# Nanobody mutants against a NifU N-terminal domain protein

The target is the NIF system FeS cluster assembly NifU N-terminal domain-containing protein from Bacteria candidate phyla.

Target sequence: MNNTLYQEELLEHFKYPRNKKAIANPSFESNLDNPSCGDKVQIQGIITNNVITDLGFSGSGCVISQAAASMLTNHCIGKTVDEVMNLTKDDIFALVGIKLGPTRTKCALLSLQVLQEGLAQQRIKKNT

Starting nanobody, numbered sequentially along the chain: DVQLVESGGGVVQPGGSLRLSCVASGYTSDLYGTGWYRQAPGKEREKVAHIYDLGFTSYADSAKGRFTISRDESKNTVYLQMNSLRPEDTAAYYCRAVSQKRAVEYWGQGTLVTVSS

Predicted complex (target, then binder):
Amino acid sequence: MNNTLYQEELLEHFKYPRNKKAIANPSFESNLDNPSCGDKVQIQGIITNNVITDLGFSGSGCVISQAAASMLTNHCIGKTVDEVMNLTKDDIFALVGIKLGPTRTKCALLSLQVLQEGLAQQRIKKNT
Amino acid sequence: DVQLVESGGGVVQPGGSLRLSCVASGYTSDLYGTGWYRQAPGKEREKVAHIYDLGFTSYADSAKGRFTISRDESKNTVYLQMNSLRPEDTAAYYCRAVSQKRAVEYWGQGTLVTVSS
Repeated sequence: MNNTLYQEELLEHFKYPRNKKAIANPSFESNLDNPSCGDKVQIQGIITNNVITDLGFSGSGCVISQAAASMLTNHCIGKTVDEVMNLTKDDIFALVGIKLGPTRTKCALLSLQVLQEGLAQQRIKKNT
Repeated sequence: DVQLVESGGGVVQPGGSLRLSCVASGYTSDLYGTGWYRQAPGKEREKVAHIYDLGFTSYADSAKGRFTISRDESKNTVYLQMNSLRPEDTAAYYCRAVSQKRAVEYWGQGTLVTVSS
């Protein structure tokens, strides 16, 4: 597969991010940093009837971490909480579309970890 | 159900080291992450460190640079390596895990760490 075409898609998501915004009165909020890359990602979202109806992300970092957050949030709006909790590393690698080394793999996965942690915490609050 | 058992606590002098272990048993396949908390006498329980299922870690400011959390998946064990211990690290240390499928949290019984001369 041609890495140049996927790098163009990554840069497009970096330059024109989907869902890089704040969410008013979010159902959940979560953030993490990745000390290896200096990346930081925060995700907020709105959940209605077990469906994610809106997502917003913010943060700083490398092209891959920011592009992955844009791709992930765009992919997950409209999905159920369970569908998103079932996402795997391979699903993120498919969204990103290029092969990554160990350090860059963590950049791509940071937003998935942030999103899934926020959803897990929100589920605990609802069951209490 | 999930059971968490902490071990590795004890008495050490300032500047010493300890490694705490948290062994998980039962229906552990859906545990989302594991963390360490501590509670000193007369104080509220506070987060020390957490390791997430994708391998990311986070630390309280009081732990950064001195403590390291790690996981051995083959043993269902999470470790807290504590170096450069200080008297203010004296506390009961608790392991916490979260089941995302059941949307519940689990706590261990705690292991006591005492740092004194």

All structures and binding effects described here come from computation rather than measurement.

## Binder positions 32 and 103

The first mutant combines Y32L in CDR1 with A103F in CDR3, and is predicted to strengthen binding. Y32 lies against target M85, Q116, E117 and A120 and hydrogen-bonds to Q113 and E117, whereas leucine keeps no consistent contact. Binder Q100 also loses its backbone hydrogen bond to target R123. At 103, alanine meets target R123 and N127, while phenylalanine covers M85, A120 and R123. Burying this largely nonpolar helical patch may outweigh the losses, though the mutations are not separated here. This mutant becomes the parent.

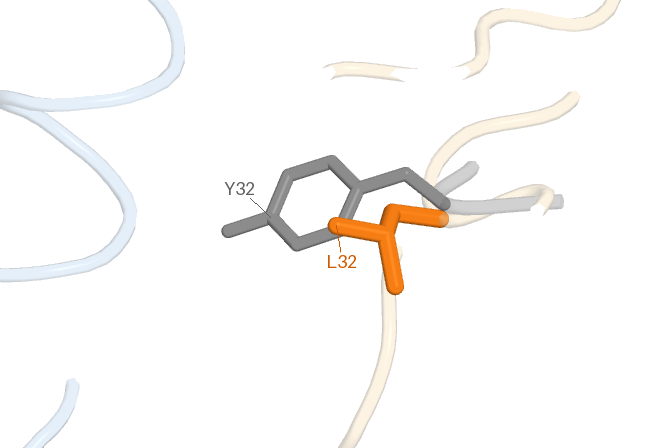
Y32L, with the old binder superposed on the new pose and no target residue near enough to draw; close-ups show old side chains in gray, new ones in orange and target residues in blue. Dashes in these pictures mark polar contacts in a single prediction; the text counts only contacts that most of the models share.

F103L is computed to be neutral. Leucine reaches the same target residues, M85, A120 and R123, and binder Q100 gains a hydrogen bond to target Q116. The patch seems to accept a sizeable hydrophobic group whether or not it is aromatic. The parent keeps F103.

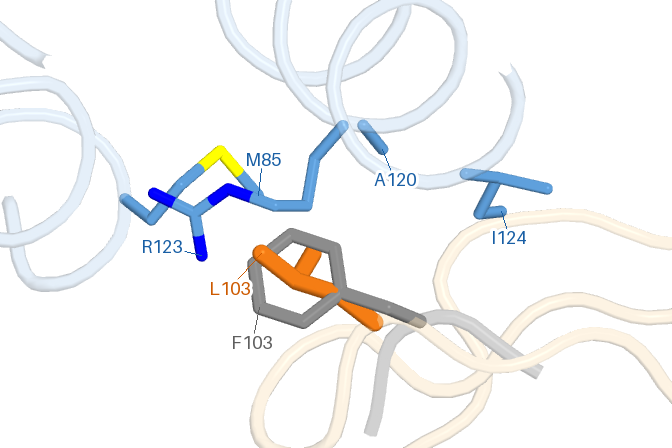
F103L beside target M85, A120, R123 and I124.

## The flanks of CDR2 and CDR3

Together, Y52W and T57R in CDR2 are predicted to weaken binding greatly. In the parent, Y52 rests on target L32, Q113 and E117, with a hydrogen bond to E117, and T57 pairs backbone to backbone with target D33. The mutant has no reliable bound arrangement. Tryptophan lacks the tyrosine hydroxyl and arginine could disturb the backbone pairing, so either may be responsible. Both are dropped.

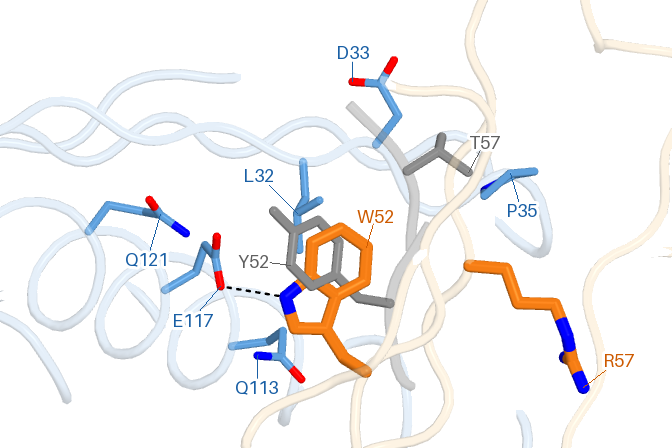
Y52W and T57R with target L32, D33, P35, Q113, E117 and Q121.

S58H, further along CDR2, is computed to be unfavorable and is not kept. Serine grazes target N31 and L32, and histidine grazes only L32. Such marginal contacts do not explain the loss.

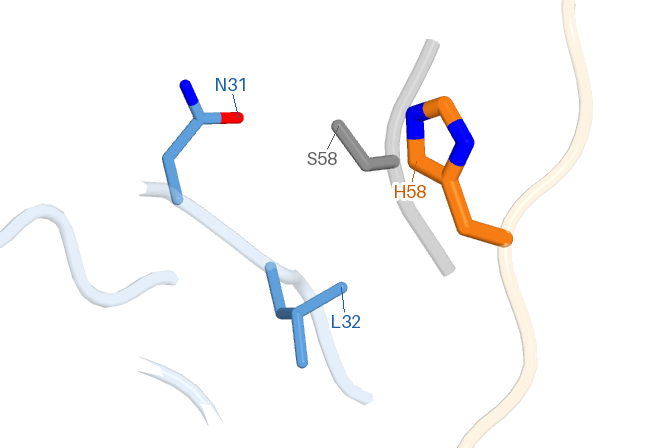
S58H near target N31 and L32.

Pairing F103W with V104I is predicted to weaken binding. Tryptophan retains target M85, A120 and R123 and extends to V81, while either residue at 104 only brushes target I124. The wider contact brings no net benefit. The indole may fit less well, but V104I could also be the cause. The parent stands.

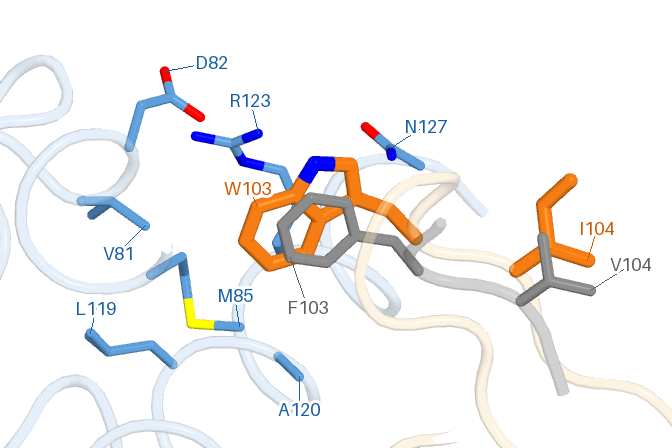
F103W and V104I with target V81, D82, M85, L119, A120, R123 and N127.

## The CDR2 tip

F56G is computed to be strongly unfavorable. The parent's F56 nestles between target L32 and N34 on a strand and K106, L109, L110 and Q113 on a helix. With glycine, the nanobody can no longer be placed with confidence. This single mutation suggests that the ring anchors the loop, although added backbone flexibility may contribute. F56 stays.

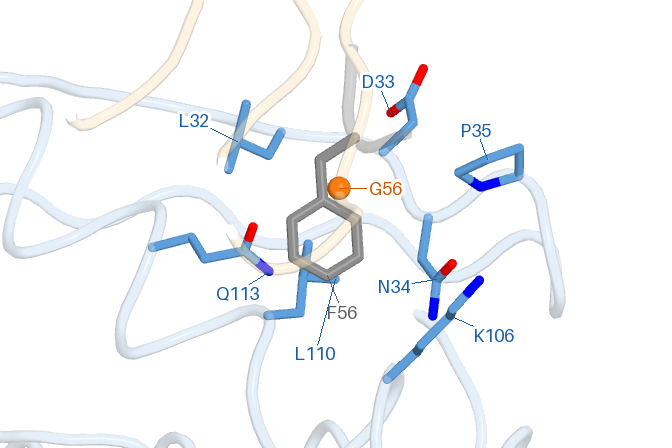
F56G among target L32, D33, N34, P35, K106, L110 and Q113.

For L54V with G55W, the prediction is much weaker binding. L54 leans on target L109 and G55 just skims target P35 in the parent, but the mutant yields no dependable complex. Valine shortens the reach and branches next to the backbone, while tryptophan adds bulk where the turn may need glycine. Neither is retained.

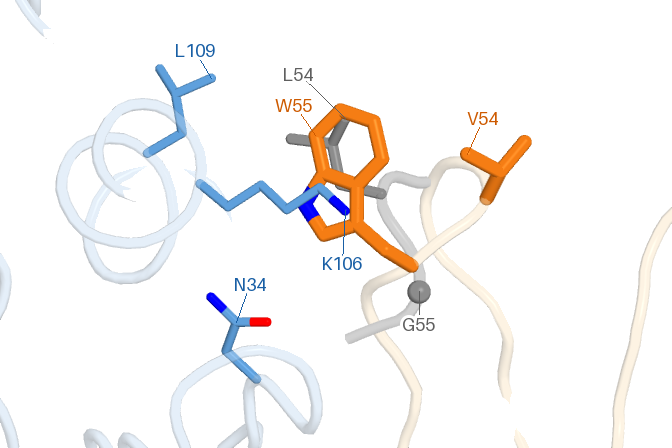
L54V and G55W near target N34, K106 and L109.

The mutant carrying L54T and F56Y is computed to be highly unfavorable and is set aside. Its binding mode is uncertain, so neither the L54 contact with target L109 nor the F56 fit can be confirmed for the replacements. Both mutations add a hydroxyl at a largely nonpolar site, where shedding water could be costly.

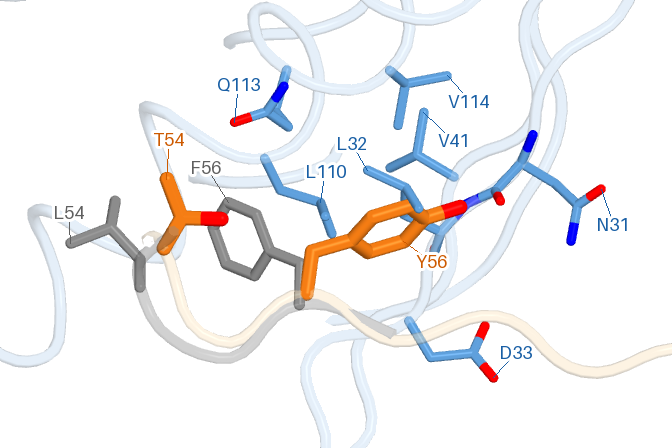
L54T and F56Y, superposed on the parent's pose, with target N31, L32, D33, V41, L110, Q113 and V114.

Combining L54I and T57W is predicted to weaken binding sharply. The parent's L54 contact with target L109 and T57 backbone pairing with target D33 give way to an ill-defined complex. Isoleucine is as hydrophobic as leucine, so its shape or the bulk of tryptophan may be the problem. The parent is unchanged.

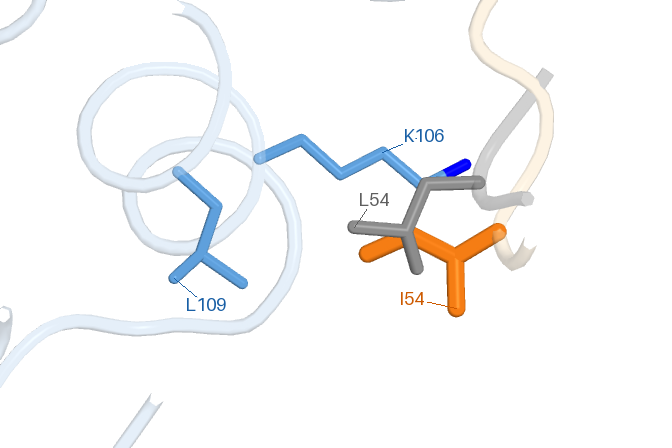
L54I next to target K106 and L109.

## CDR2 and CDR3 along the target's helices

Reverting CDR3 with F103A is computed to be unfavorable. Alanine still touches target R123 and makes a backbone hydrogen bond to N127, but gives up M85 and A120. This isolates one mutation from the first mutant and supports the value of covering that patch. F103 remains.

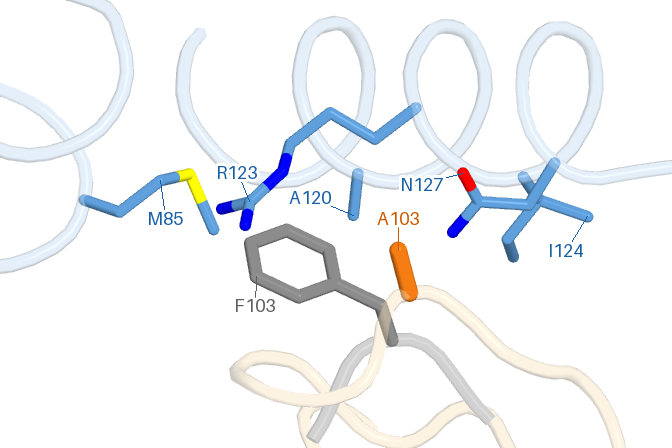
F103A with target M85, A120, R123, I124 and N127.

A large weakening of binding is predicted for G55Y with E105I. In the parent, G55 lies at the edge of target P35 and CDR3 residue E105 rests on target I124. The mutant has no trustworthy placement and is discarded. As with G55W, a large ring may disrupt the turn, though neither glycine replacement is tested alone.

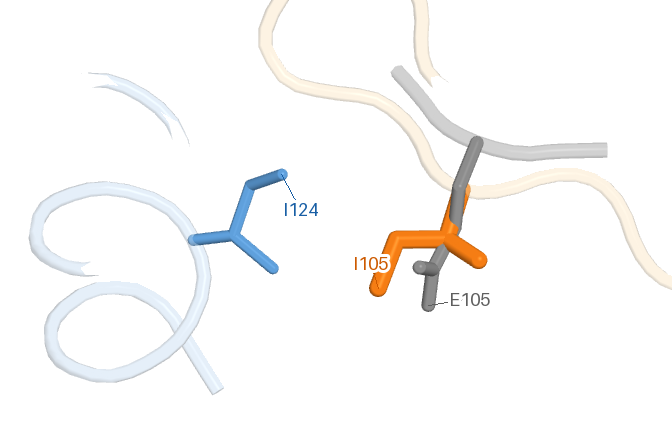
E105I beside target I124.

D53F in CDR2 is computed to be unfavorable. Both side chains make only glancing contact with target Q113, so the contacts offer little explanation. The ring may simply find no nonpolar surface to cover. It is not carried forward.

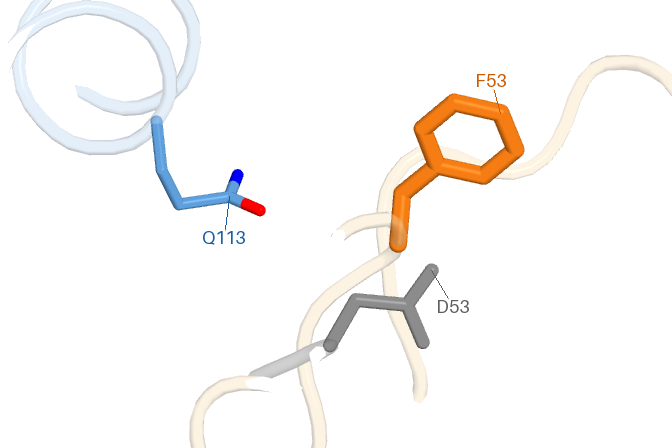
D53F beside target Q113.

L54I with F56S is predicted to weaken binding severely. No convincing complex forms to replace the one in which L54 meets target L109 and F56 sits between strand and helix. Losing the ring could suffice, as F56G suggests, so the effect of isoleucine remains unresolved. The parent is retained.

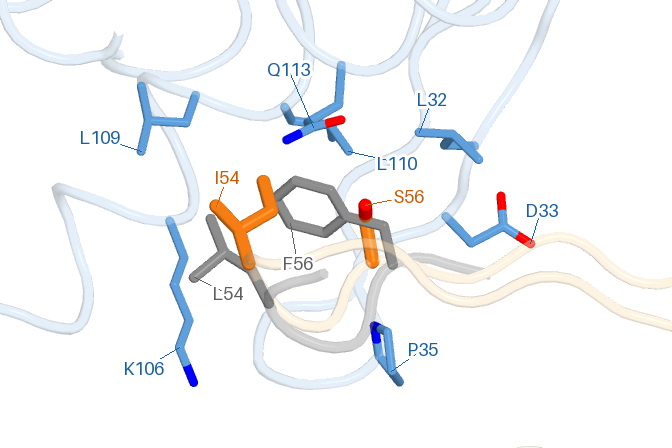
L54I and F56S with target L32, D33, P35, K106, L109, L110 and Q113.

R96S, at the base of CDR3, leaves predicted binding about the same. Arginine lightly touches target Q121 and I124, and serine makes no lasting contact, so there appears to be little to lose in this parent. R96 stays.

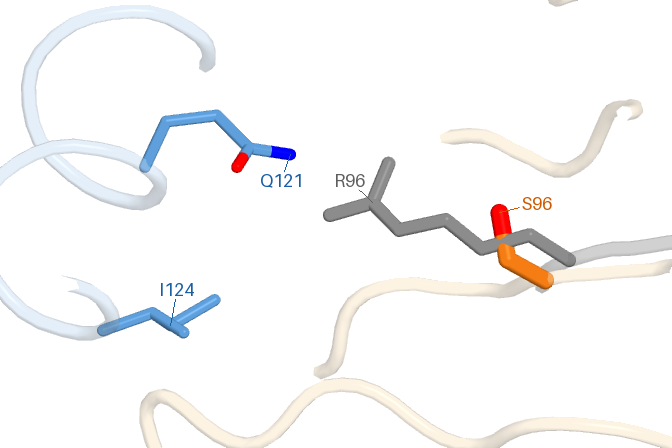
R96S near target Q121 and I124.

D53N with L54F is computed to be strongly favorable. Where aspartate only brushes target Q113, asparagine hydrogen-bonds to it. L54 touches just target L109 in the parent, whereas phenylalanine spreads over K89, L109, L112 and Q113, and its backbone hydrogen-bonds to Q113. A neutral amide suits a glutamine partner, and a broad ring suits leucines and the aliphatic stem of lysine. The credit cannot be divided, and both mutations enter the new parent.

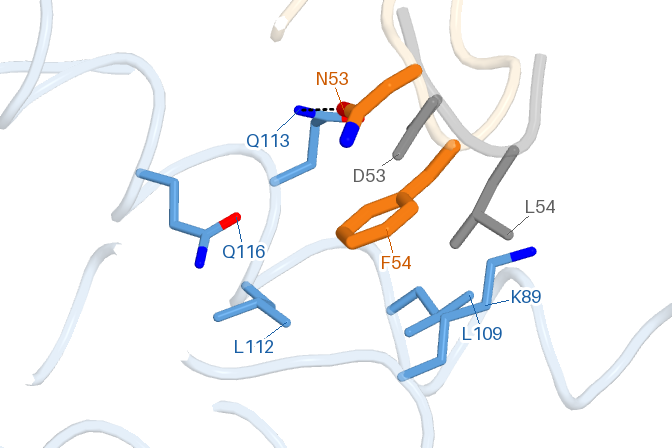
D53N and L54F, with the old binder superposed on the new pose, among target K89, L109, L112, Q113 and Q116.

## CDR1 and the neighbouring loops

Binder mutations L32P and E105R are together predicted to weaken binding greatly. In this parent, binder L32 sits against target Q116 and E117, while proline only skims Q113. R105 makes fuller contact with target I124 than glutamate does. Binder Q100 now rests on target M85 but loses its hydrogen bond to that residue's backbone. The bond from binder N53 to target Q113 also disappears, as does the F103 contact with target V81. These scattered losses suggest a shifted interface, perhaps from proline reshaping CDR1. Neither mutation is kept.

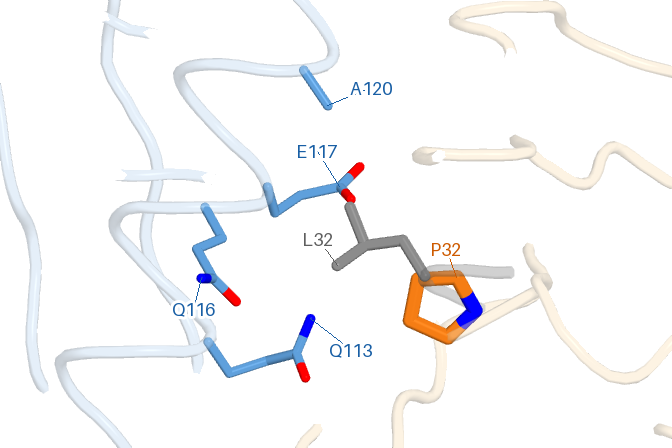
L32P with target Q113, Q116, E117 and A120.

L32F with F54L is computed to be very unfavorable. Binder F32 adds target M85 to the contacts with Q116 and E117. L54 keeps target L112 and Q113, including the backbone hydrogen bond, but loses K89 and L109. This fits a role for the ring at 54, although F32 may carry its own cost. The parent holds.

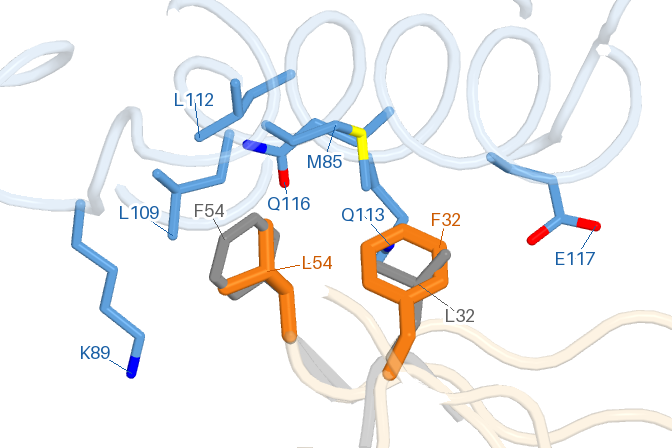
L32F and F54L with target M85, K89, L109, L112, Q113, Q116 and E117.

G33Y is predicted to strengthen binding. Glycine has no regular contact, while tyrosine lies along target E117 and hydrogen-bonds to Q121. Binder H50 and Y52 also gain hydrogen bonds to E117, and binder K101 comes to rest on target N86. The tyrosine probably fills a gap and helps organize the polar groups around E117. It is carried forward.

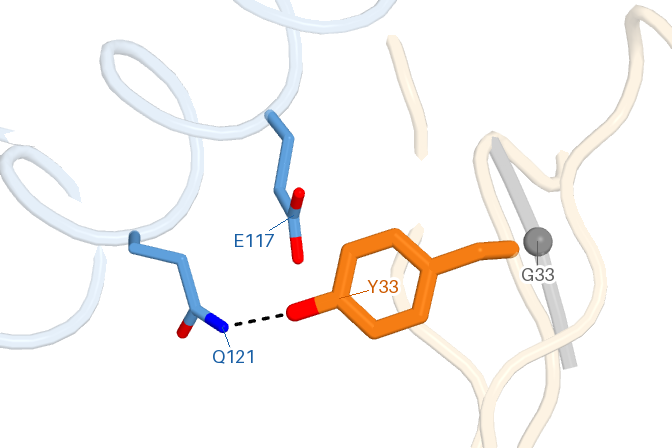
G33Y with target E117 and Q121.

## The resulting complex

The best design overall carries Y32L, G33Y, D53N, L54F and A103F. It is predicted to bind far more strongly than the starting nanobody, with a confidently modelled interface.

Final sequence: DVQLVESGGGVVQPGGSLRLSCVASGYTSDLLYTGWYRQAPGKEREKVAHIYNFGFTSYADSAKGRFTISRDESKNTVYLQMNSLRPEDTAAYYCRAVSQKRFVEYWGQGTLVTVSS

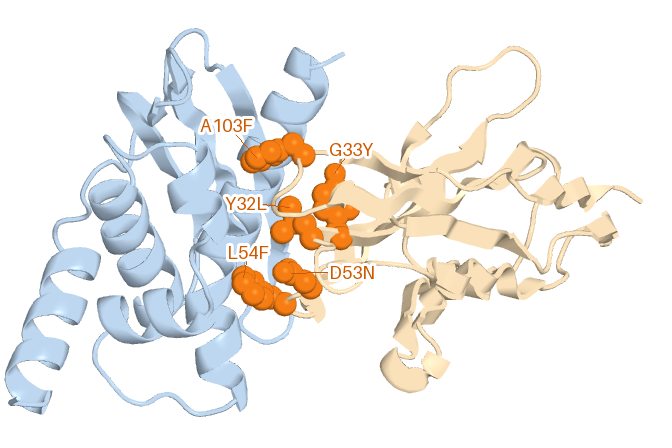
The whole final complex, with the target in pale blue, the binder in pale orange and side chains that differ from the start as orange spheres.

## What this target wants

The predictions favor hydrophobic side chains on the nonpolar patches around the target helix running from K106 to I124. Binder F56 fills the space by target N34, L109 and L110, and F54 covers K89, L109 and L112. Position 103 needs a substantial hydrophobic group over target M85, A120 and R123, with phenylalanine and leucine performing alike.

Between these patches, the models favor hydrogen-bonding partners. Binder N53 meets target Q113, H50 and Y52 meet E117, Y33 and R96 meet Q121, and Q100 meets Q116 and the M85 backbone. Glycine at 55 offers its backbone to target K106.

The single mutations argue against removing the side chain at 56, alanine at 103, phenylalanine at 53 and histidine at 58. Other warnings are less certain because they come from paired mutations: beta-branched residues at 54, hydroxyl-bearing residues at 56, bulky replacements at 52, 55 or 57, tryptophan at 103, and proline or phenylalanine at binder position 32.